Tuning a nanobody against a GCN5 family acetyltransferase

The target is a GCN5 family acetyltransferase from Sphingomonadaceae.

Target sequence: MAPQDVPTGRVATIITHLEMNEKPALPPVNSSLLLESWPNPAVEEYCALFRKVGEPWMWISRLLTAPDELEAILDDPAVEISIVRDGNQPVGFIELDFRVPGQCEIAFFGLVPSMNGKGHGRWMMNQALNLAWRDGIERVWLHTCTQDSPRALPFYQQCGFRIFKQQIDMIEDPRLTGHLPMSAAPHVPIIR

Starting nanobody, numbered sequentially along the chain: QVKLQESGGGLVQPGESLTLSCAVSVRVDDLISDGWYRQAPGKQREMVASIGDTGRTNYLDSVKGRFTVSRDNTKNTVKLQMNSLKPEDTAIYYCNAVPFKRYDRQAYWGQGTQVTVSS

Computed backbone of the complex, before any changes:
């Protein structure tokens, strides 16, 4: 198969899906951060944090979701969101999706850039897995893509996730459509 | 975009069987979940049966033992076998699917097929 051009104004991505089929051992990890439930967040407040955490990595999906549809997701009792705080400051969040029976997706998992590289990732994953593994859950899964940090995939594998599926996708570059600032995801080339 | 088209609805007598089929425009292996919902006049839409990519099924209590959901990977279809039908099963039945796509992570719905069980 010959290489394919990425169309002008688009971003190509490889999406890697990872899973675990049993709760792993979770050795305690200390962190100065706190996790608390964030029930039914207001759409504007959720999107503000989503942008702070996700803009460096070109997170876009919740920003493309129509506001009434997003409100319905955020109000769904099978979608559980927890906010991560440094003192009183929101610095990240974990979104767990239980809408598919027997499964929990870690739909969003991240910290603002200032918290990266400070050893909080394993603590956050322990928190997510303690919440995700409950009676009836047979699989916890997530995805990462080539726009994410290059450390993300090895981190998930070190946490006990195994790759089970890969996909290729192309989207309109959200920096060119105006959904994200031109400064977002500086490691992702712009093709215009 | 995932396109869904239901078929197999109709009018039947109590105790009879129907098989609903849902043609899916993508491979069923590219779906994290799919299933069947129904909506009777004046009622809320309710989940009837679901099947995940792992093969695990889930059923509404009132249809357990009578209905079976399955995937046919060779025909890219999702089926609902409905046995021992009752007047209470009368509804529009909708196929539902959720794909494994990062940027298009939403539920897709068919237009529905009517199932009517005579009283």
């Amino acid at each position: 198969m010959a290489p394919q051009d990425v169309p002008t104004g688009r971003v190509a991505t490889i999406i890697t899906h990872l899973e675990m089929n049993e709760k792993p051992a979770l050795p305690p990890v200390n962190s100065s951060l706190l996790l608390e439930s964030w029930p039914n967040p207001a759409v504007e407040e959720y999107c503000a944090l989503f942008r702070k955490v996700g803009e460096p990595w070109m997170w876009i999906s919740r920003l493309l979701t129509a506001p009434d549809e997003l409100e319905a997701i955020l109000d769904d009792p099978a979608v559980e969101i927890s906010i991560v705080r440094d003192g009183n400051q929101p610095v990240g969040f974990i979104e767990l999706d239980f809408r598919v029976p027997g499964q929990c997706e870690i739909a969003f998992f991240g910290l603002v850039p200032s918290m990266n590289g400070k050893g909080h990732g394993r603590w956050m994953m322990n928190q997510a897995l303690n919440l995700a593994w409950r009676d009836g859950i047979e699989r916890v899964w997530l995805h990462t893509c080539t726009q994410d940090s290059p450390r993300a995939l090895p981190f998930y594998q070190q946490c006990g996730f195994r790759i089970f599926k890969q996909q290729i996708d192309m989207i309109e570059d959200p920096r060119l459509t105006g959904h994200l600032p031109m400064s977002a995801a500086p490691h992702v080339p712009i093709i215009r | 975009q995932v396109k869904l088209q239901e078929s197999g609805g109709g009018l039947v007598q109590p105790g009879e069987s129907l098989t609903l089929s849902c043609a899916v425009s993508v491979r069923v292996d590219d779906l994290i979940s799919d299933g069947w919902y129904r909506q009777a006049p004046g009622k809320q839409r309710e989940m009837v049966a679901s099947i995940g990519d792992t093969g695990r099924t889930n059923y509404l209590d009132s249809v357990k033992g009578r209905f079976t959901v399955s995937r046919d990977n060779t025909k890219n279809t999702v089926k609902l076998q409905m046995n021992s039908l009752k007047p209470e099963d009368t509804a529009i039945y909708y196929c539902n699917a959720v794909p494994f796509k990062r940027y298009d992570r939403q539920a897709y719905w068919g237009q529905g097929t009517q199932v009517t069980v005579s009283s």

All structures here are computed models, and the binding outcomes are predictions drawn from them rather than measurements.

The first variant changes the binder's Asn58 to Ala in CDR2, where the asparagine rests against the target's Pro101. According to the prediction, this makes the binder better at holding the target, so it becomes the best design so far. Alanine keeps the proline contact, and a methyl group plausibly suits that nonpolar ring better than an amide does. The binder's Arg102 also trades contacts with the target's His143 and Cys145 for a salt bridge to Asp169, so the cause may not be purely local.

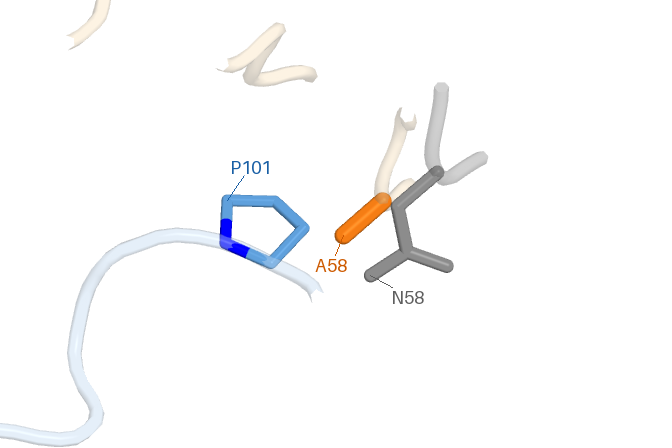
Asn58 to Ala beside the target's Pro101, with the old side chain in gray, the new one in orange and target residues in blue. Here and below, any dashes link polar atoms that lie close in one sampled model; only those that persist from model to model count as bonds in the text.

With Ala58 in place, the next mutation is Phe100 to Met in CDR3. The phenylalanine lies against the target's His17, Trp141, Phe164 and Lys165. The mutation is classed as reducing predicted affinity, and Phe100 stays. Methionine reaches the same residues and makes a backbone hydrogen bond to the target's Gln167, but the binder shifts its pose. A flexible chain probably fits these aromatic neighbors less well than a flat, rigid ring.

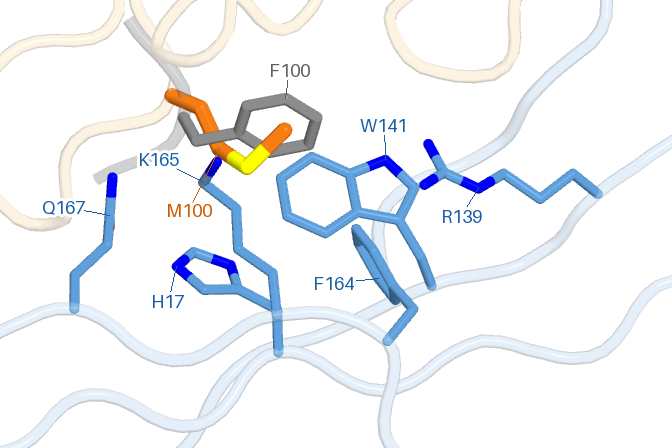
Phe100 to Met among the target's His17, Trp141, Phe164, Lys165 and Gln167.

The binder's Gly52, in CDR2, only grazes the target's Val100 and Pro101. In the Gly52 to Val variant, modeled binding is about as strong as in the best design so far, and glycine is kept. Valine packs against the target's Val100, but the binder's Ser33 loses that same partner and Ala58 loses Pro101. The gain and losses may simply cancel.

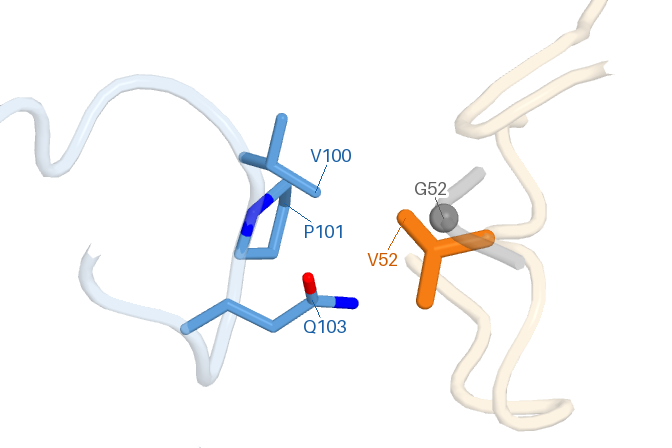
Gly52 to Val near the target's Val100, Pro101 and Gln103.

Phe100 to Tyr adds a hydroxyl to the binder ring that sits among the target's His17, Trp141, Phe164 and Lys165. This variant is predicted to lower affinity and is set aside. Tyrosine keeps those neighbors and even hydrogen bonds to the target's Arg139, so the contacts do not explain the decline. The hydroxyl may cost more to accommodate than its bond repays. Together with methionine, it suggests a preference for a plain nonpolar ring.

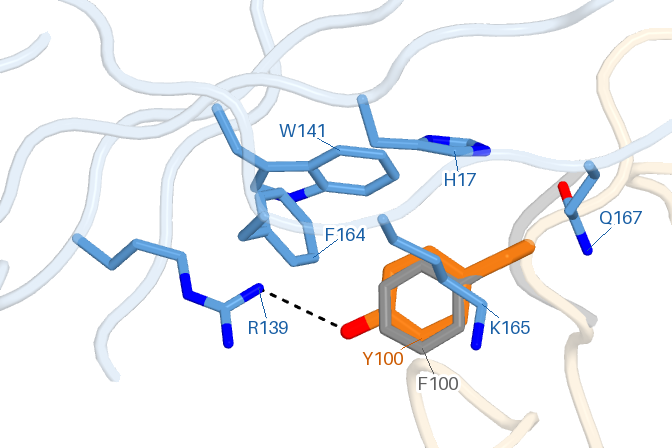
Tyr replacing Phe100, with the target's His17, Arg139, Trp141, Phe164 and Lys165.

Tyr103 to Phe removes a hydroxyl in CDR3. The tyrosine contacts the target's Thr13, Ser61 and Ile171, with a backbone hydrogen bond to Ser61 and a hydrogen bond to Gln147. The prediction leaves the binder no better or worse at holding the target, and Tyr103 remains. Phenylalanine loses the hydrogen bonds but packs against the target's Thr13, Ile60 and Ile171, which suggests that the ring does most of the work.

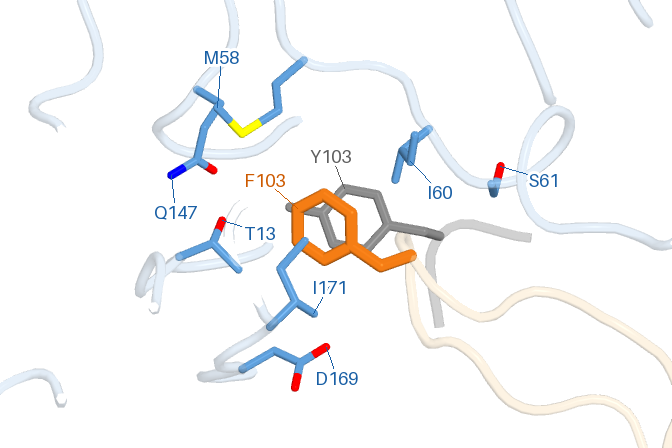
Tyr103 to Phe, with the target's Thr13, Ile60, Ser61, Gln147 and Ile171.

Ala58 to Thr enlarges the binder side chain that meets the target's Pro101. The prediction puts this mutation in the affinity-reducing class, so alanine stays. Threonine still touches the proline, but the binder's Arg56 no longer does. Since both asparagine and threonine fare worse than alanine, this spot seems to favor something small and nonpolar.

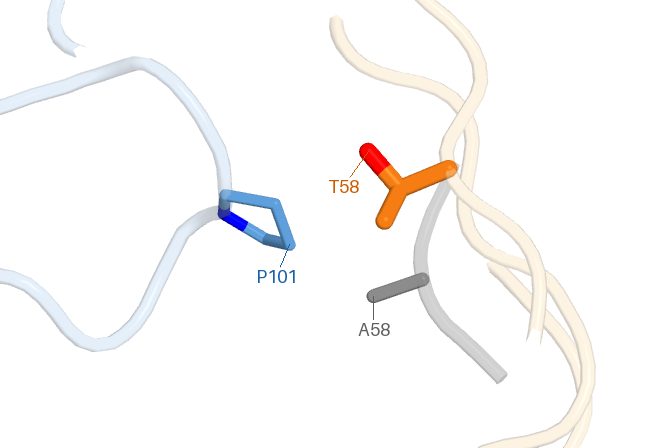
Ala58 to Thr next to the target's Pro101.

Next comes Arg56 to Ile in CDR2. The arginine lies along the target's Pro101 and Gly102, hydrogen bonds to the backbone of Gly136 and forms a salt bridge with Glu138. In this variant, predicted binding is stronger than in the best design so far, and Ile56 is carried forward with Ala58. Isoleucine gives up the polar bonds and packs against the target's Pro101, Gly102 and Glu138. Perhaps those bonds did not repay the cost of immobilizing and desolvating a long, charged chain. Meanwhile, the binder's Arg102 leaves the target's Asp169 and returns to His143 and Cys145.

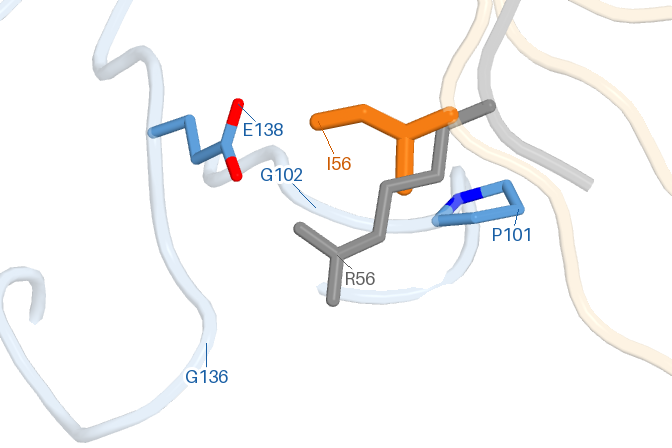
Arg56 to Ile, with the target's Pro101, Gly102, Gly136 and Glu138.

Arg105 to Leu alters a CDR3 residue that forms a salt bridge with the target's Glu105. The variant comes out as affinity-lowering in the model, and arginine is retained. Leucine only brushes the target's Asp97, Arg99 and Glu105, and the binder's Asp29 and Arg102 lose hydrogen bonds to the target. Unlike at position 56, the nonpolar replacement finds little to pack against, so probably nothing offsets the lost charge pair.

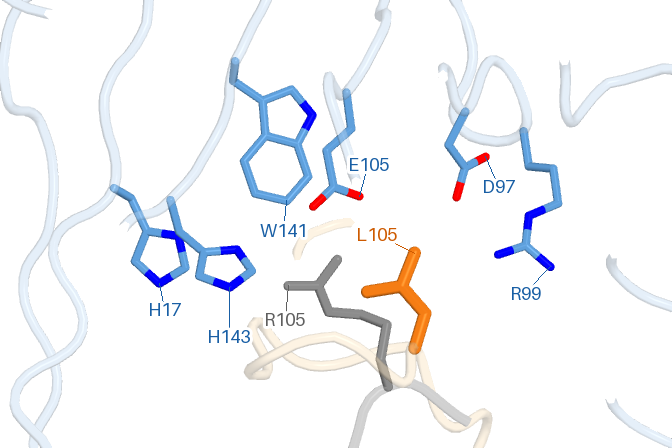
Arg105 to Leu near the target's Asp97, Arg99 and Glu105.

In CDR1, the binder's Asp30 makes a salt bridge with the target's Lys165. According to the prediction, Asp30 to Glu leaves the binder holding the target about equally well, and it is not adopted. Glutamate has the same charge but finds no stable partner, which implies that this bridge contributes little.

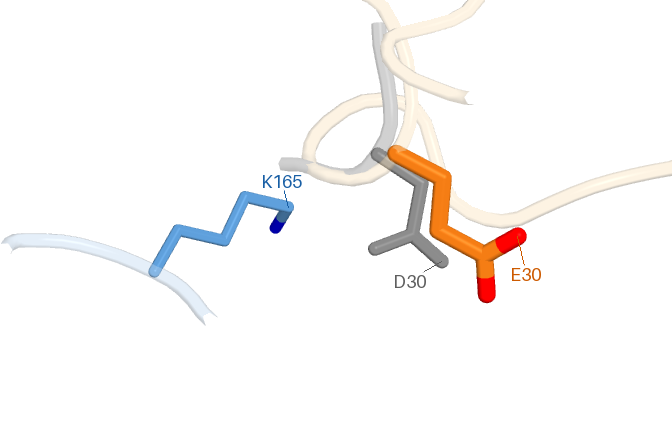
Asp30 to Glu beside the target's Lys165.

Ile32 to Gln changes a CDR1 residue that leans on the target's Trp141. Its computed classification is affinity-reducing, so isoleucine stays. Glutamine touches both Trp141 and Val100 of the target, while the binder's Asp29 and Arg102 again lose hydrogen bonds. The likely trouble is a polar amide set against nonpolar surfaces with no hydrogen bond to compensate.

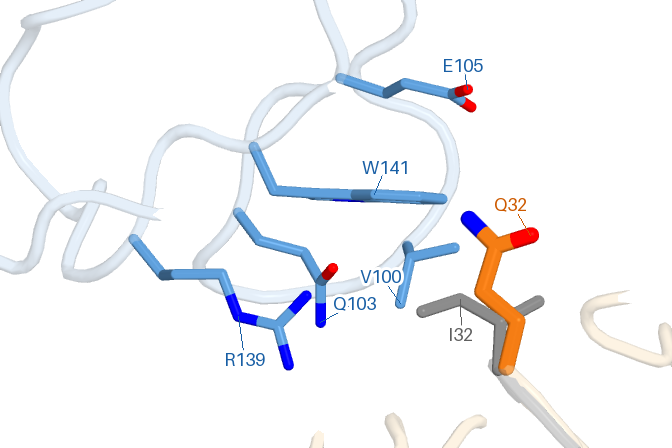
Ile32 to Gln, with the target's Val100 and Trp141.

The binder's Thr54, in CDR2, makes only glancing contact with the target's Gln103 and Arg139. In the Thr54 to Tyr variant, predicted binding is far weaker than in the best design so far, and threonine is kept. The model cannot place this binder with confidence, so there are no new contacts to interpret. One guess is that the large ring has no room.

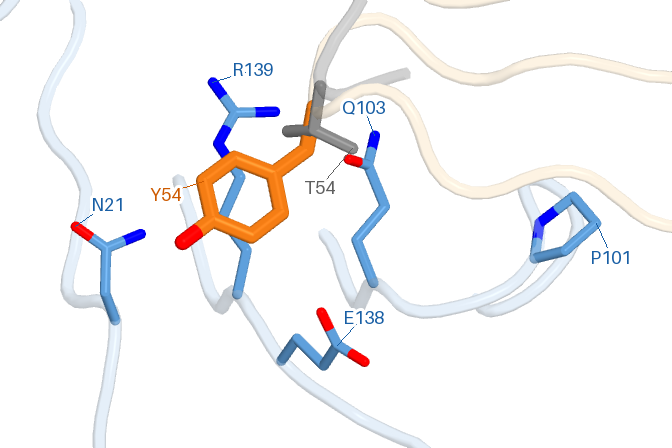
Thr54 to Tyr near the target's Gln103, Glu138 and Arg139.

Ile56 to Ser shortens the binder side chain lying on the target's Pro101, Gly102 and Glu138. This variant is predicted to preserve affinity, and Ile56 remains. Serine keeps the proline contact and hydrogen bonds to the target's Glu138. Because a small polar residue does about as well, the earlier gain may owe more to removing arginine than to adding hydrophobic bulk.

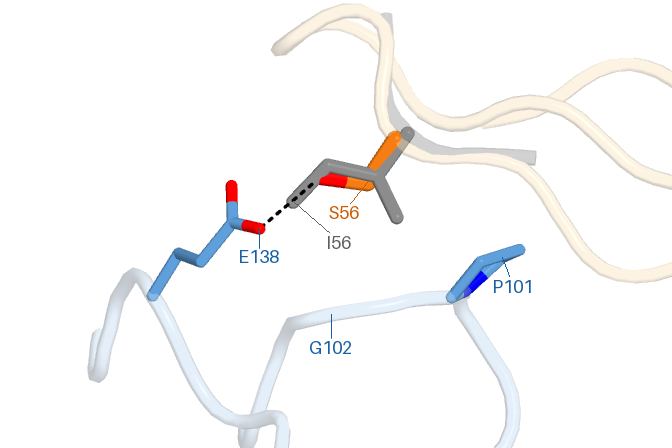
Ile56 to Ser, with the target's Pro101, Gly102 and Glu138.

Arg102 to Ser replaces a CDR3 residue that hydrogen bonds to the target's His143 and packs against it and Cys145. By the prediction, the binder's hold is neither better nor worse, so the best design so far is unchanged. Serine scarcely reaches the target's Ile15, Ser61 and Asp169. Arginine, whose partners keep changing between variants, apparently brings little net benefit here.

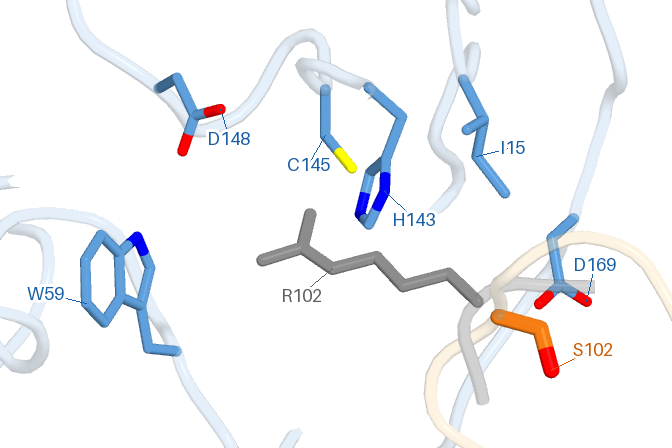
Arg102 to Ser, with the target's Ile15, His143, Cys145 and Asp169.

Ser50 to Arg puts a long side chain at a CDR2 position that touches the target's Pro101. The mutation is classed as neutral for predicted affinity, and serine stays. Arginine keeps the proline contact without finding a charged partner, and the binder's Arg102 loses its hydrogen bond to the target's His143. The added length may simply extend into solvent.

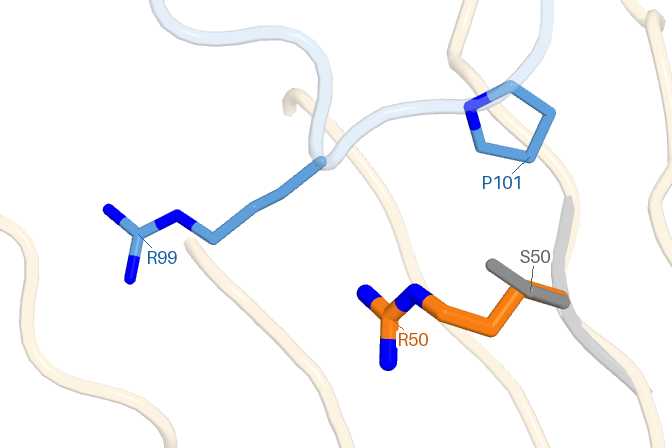
Ser50 to Arg near the target's Arg99 and Pro101.

Arg102 to Ile revisits the binder residue that contacts the target's His143 and Cys145. In this variant, computed binding is stronger than in the best design so far, and the mutation is kept. Isoleucine packs against the target's Ile15 and His143, while the binder's Thr54 gains contact with the target's Arg139, and Tyr103 with Thr13. Since serine only matched arginine, the benefit probably comes from nonpolar packing rather than from losing the charge alone.

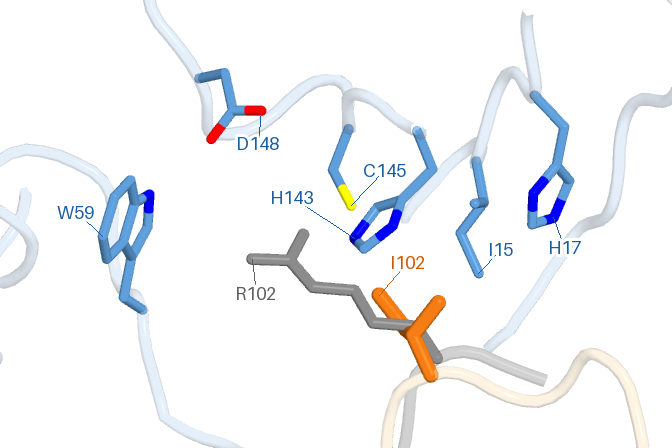
Arg102 to Ile, with the target's Ile15, His143 and Cys145.

The best design overall combines Asn58 to Ala, Arg56 to Ile and Arg102 to Ile. It is predicted to bind far better than the starting nanobody, and its interface is modeled with confidence.

Final sequence: QVKLQESGGGLVQPGESLTLSCAVSVRVDDLISDGWYRQAPGKQREMVASIGDTGITAYLDSVKGRFTVSRDNTKNTVKLQMNSLKPEDTAIYYCNAVPFKIYDRQAYWGQGTQVTVSS

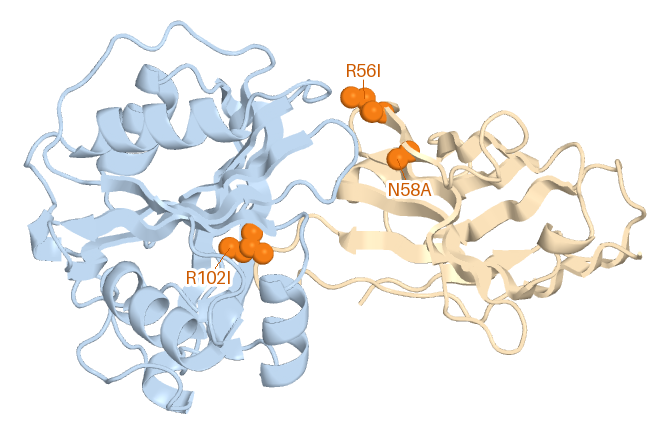
The whole final complex, with the target in pale blue, the binder in pale orange and the side chains that differ from the start as orange spheres.

Against this target, the predictions favor nonpolar side chains on the exposed strands. The binder does best with phenylalanine at 100 against the target's Trp141, Phe164 and Lys165, isoleucine at 32 against Val100 and Trp141, and isoleucine at 102 against Ile15 and His143. At binder position 103, either tyrosine or phenylalanine serves beside the target's Thr13, Ile60 and Ile171. Along the target's Pro101 loop, the predictions favor alanine at binder position 58 and a shorter, uncharged residue such as isoleucine or serine at 56.

The charge pair with the clearest support joins the binder's Arg105 to the target's Glu105. The binder's Asp53 also engages the target's Gln103 and Arg139, though no variant tests it. Binder positions 30, 50 and 52 tolerate the mutations tried. The predictions argue against methionine or tyrosine at 100, polar residues at 32 and 58, leucine at 105, arginine at 56 or 102 and, most strongly, a bulky tyrosine at 54.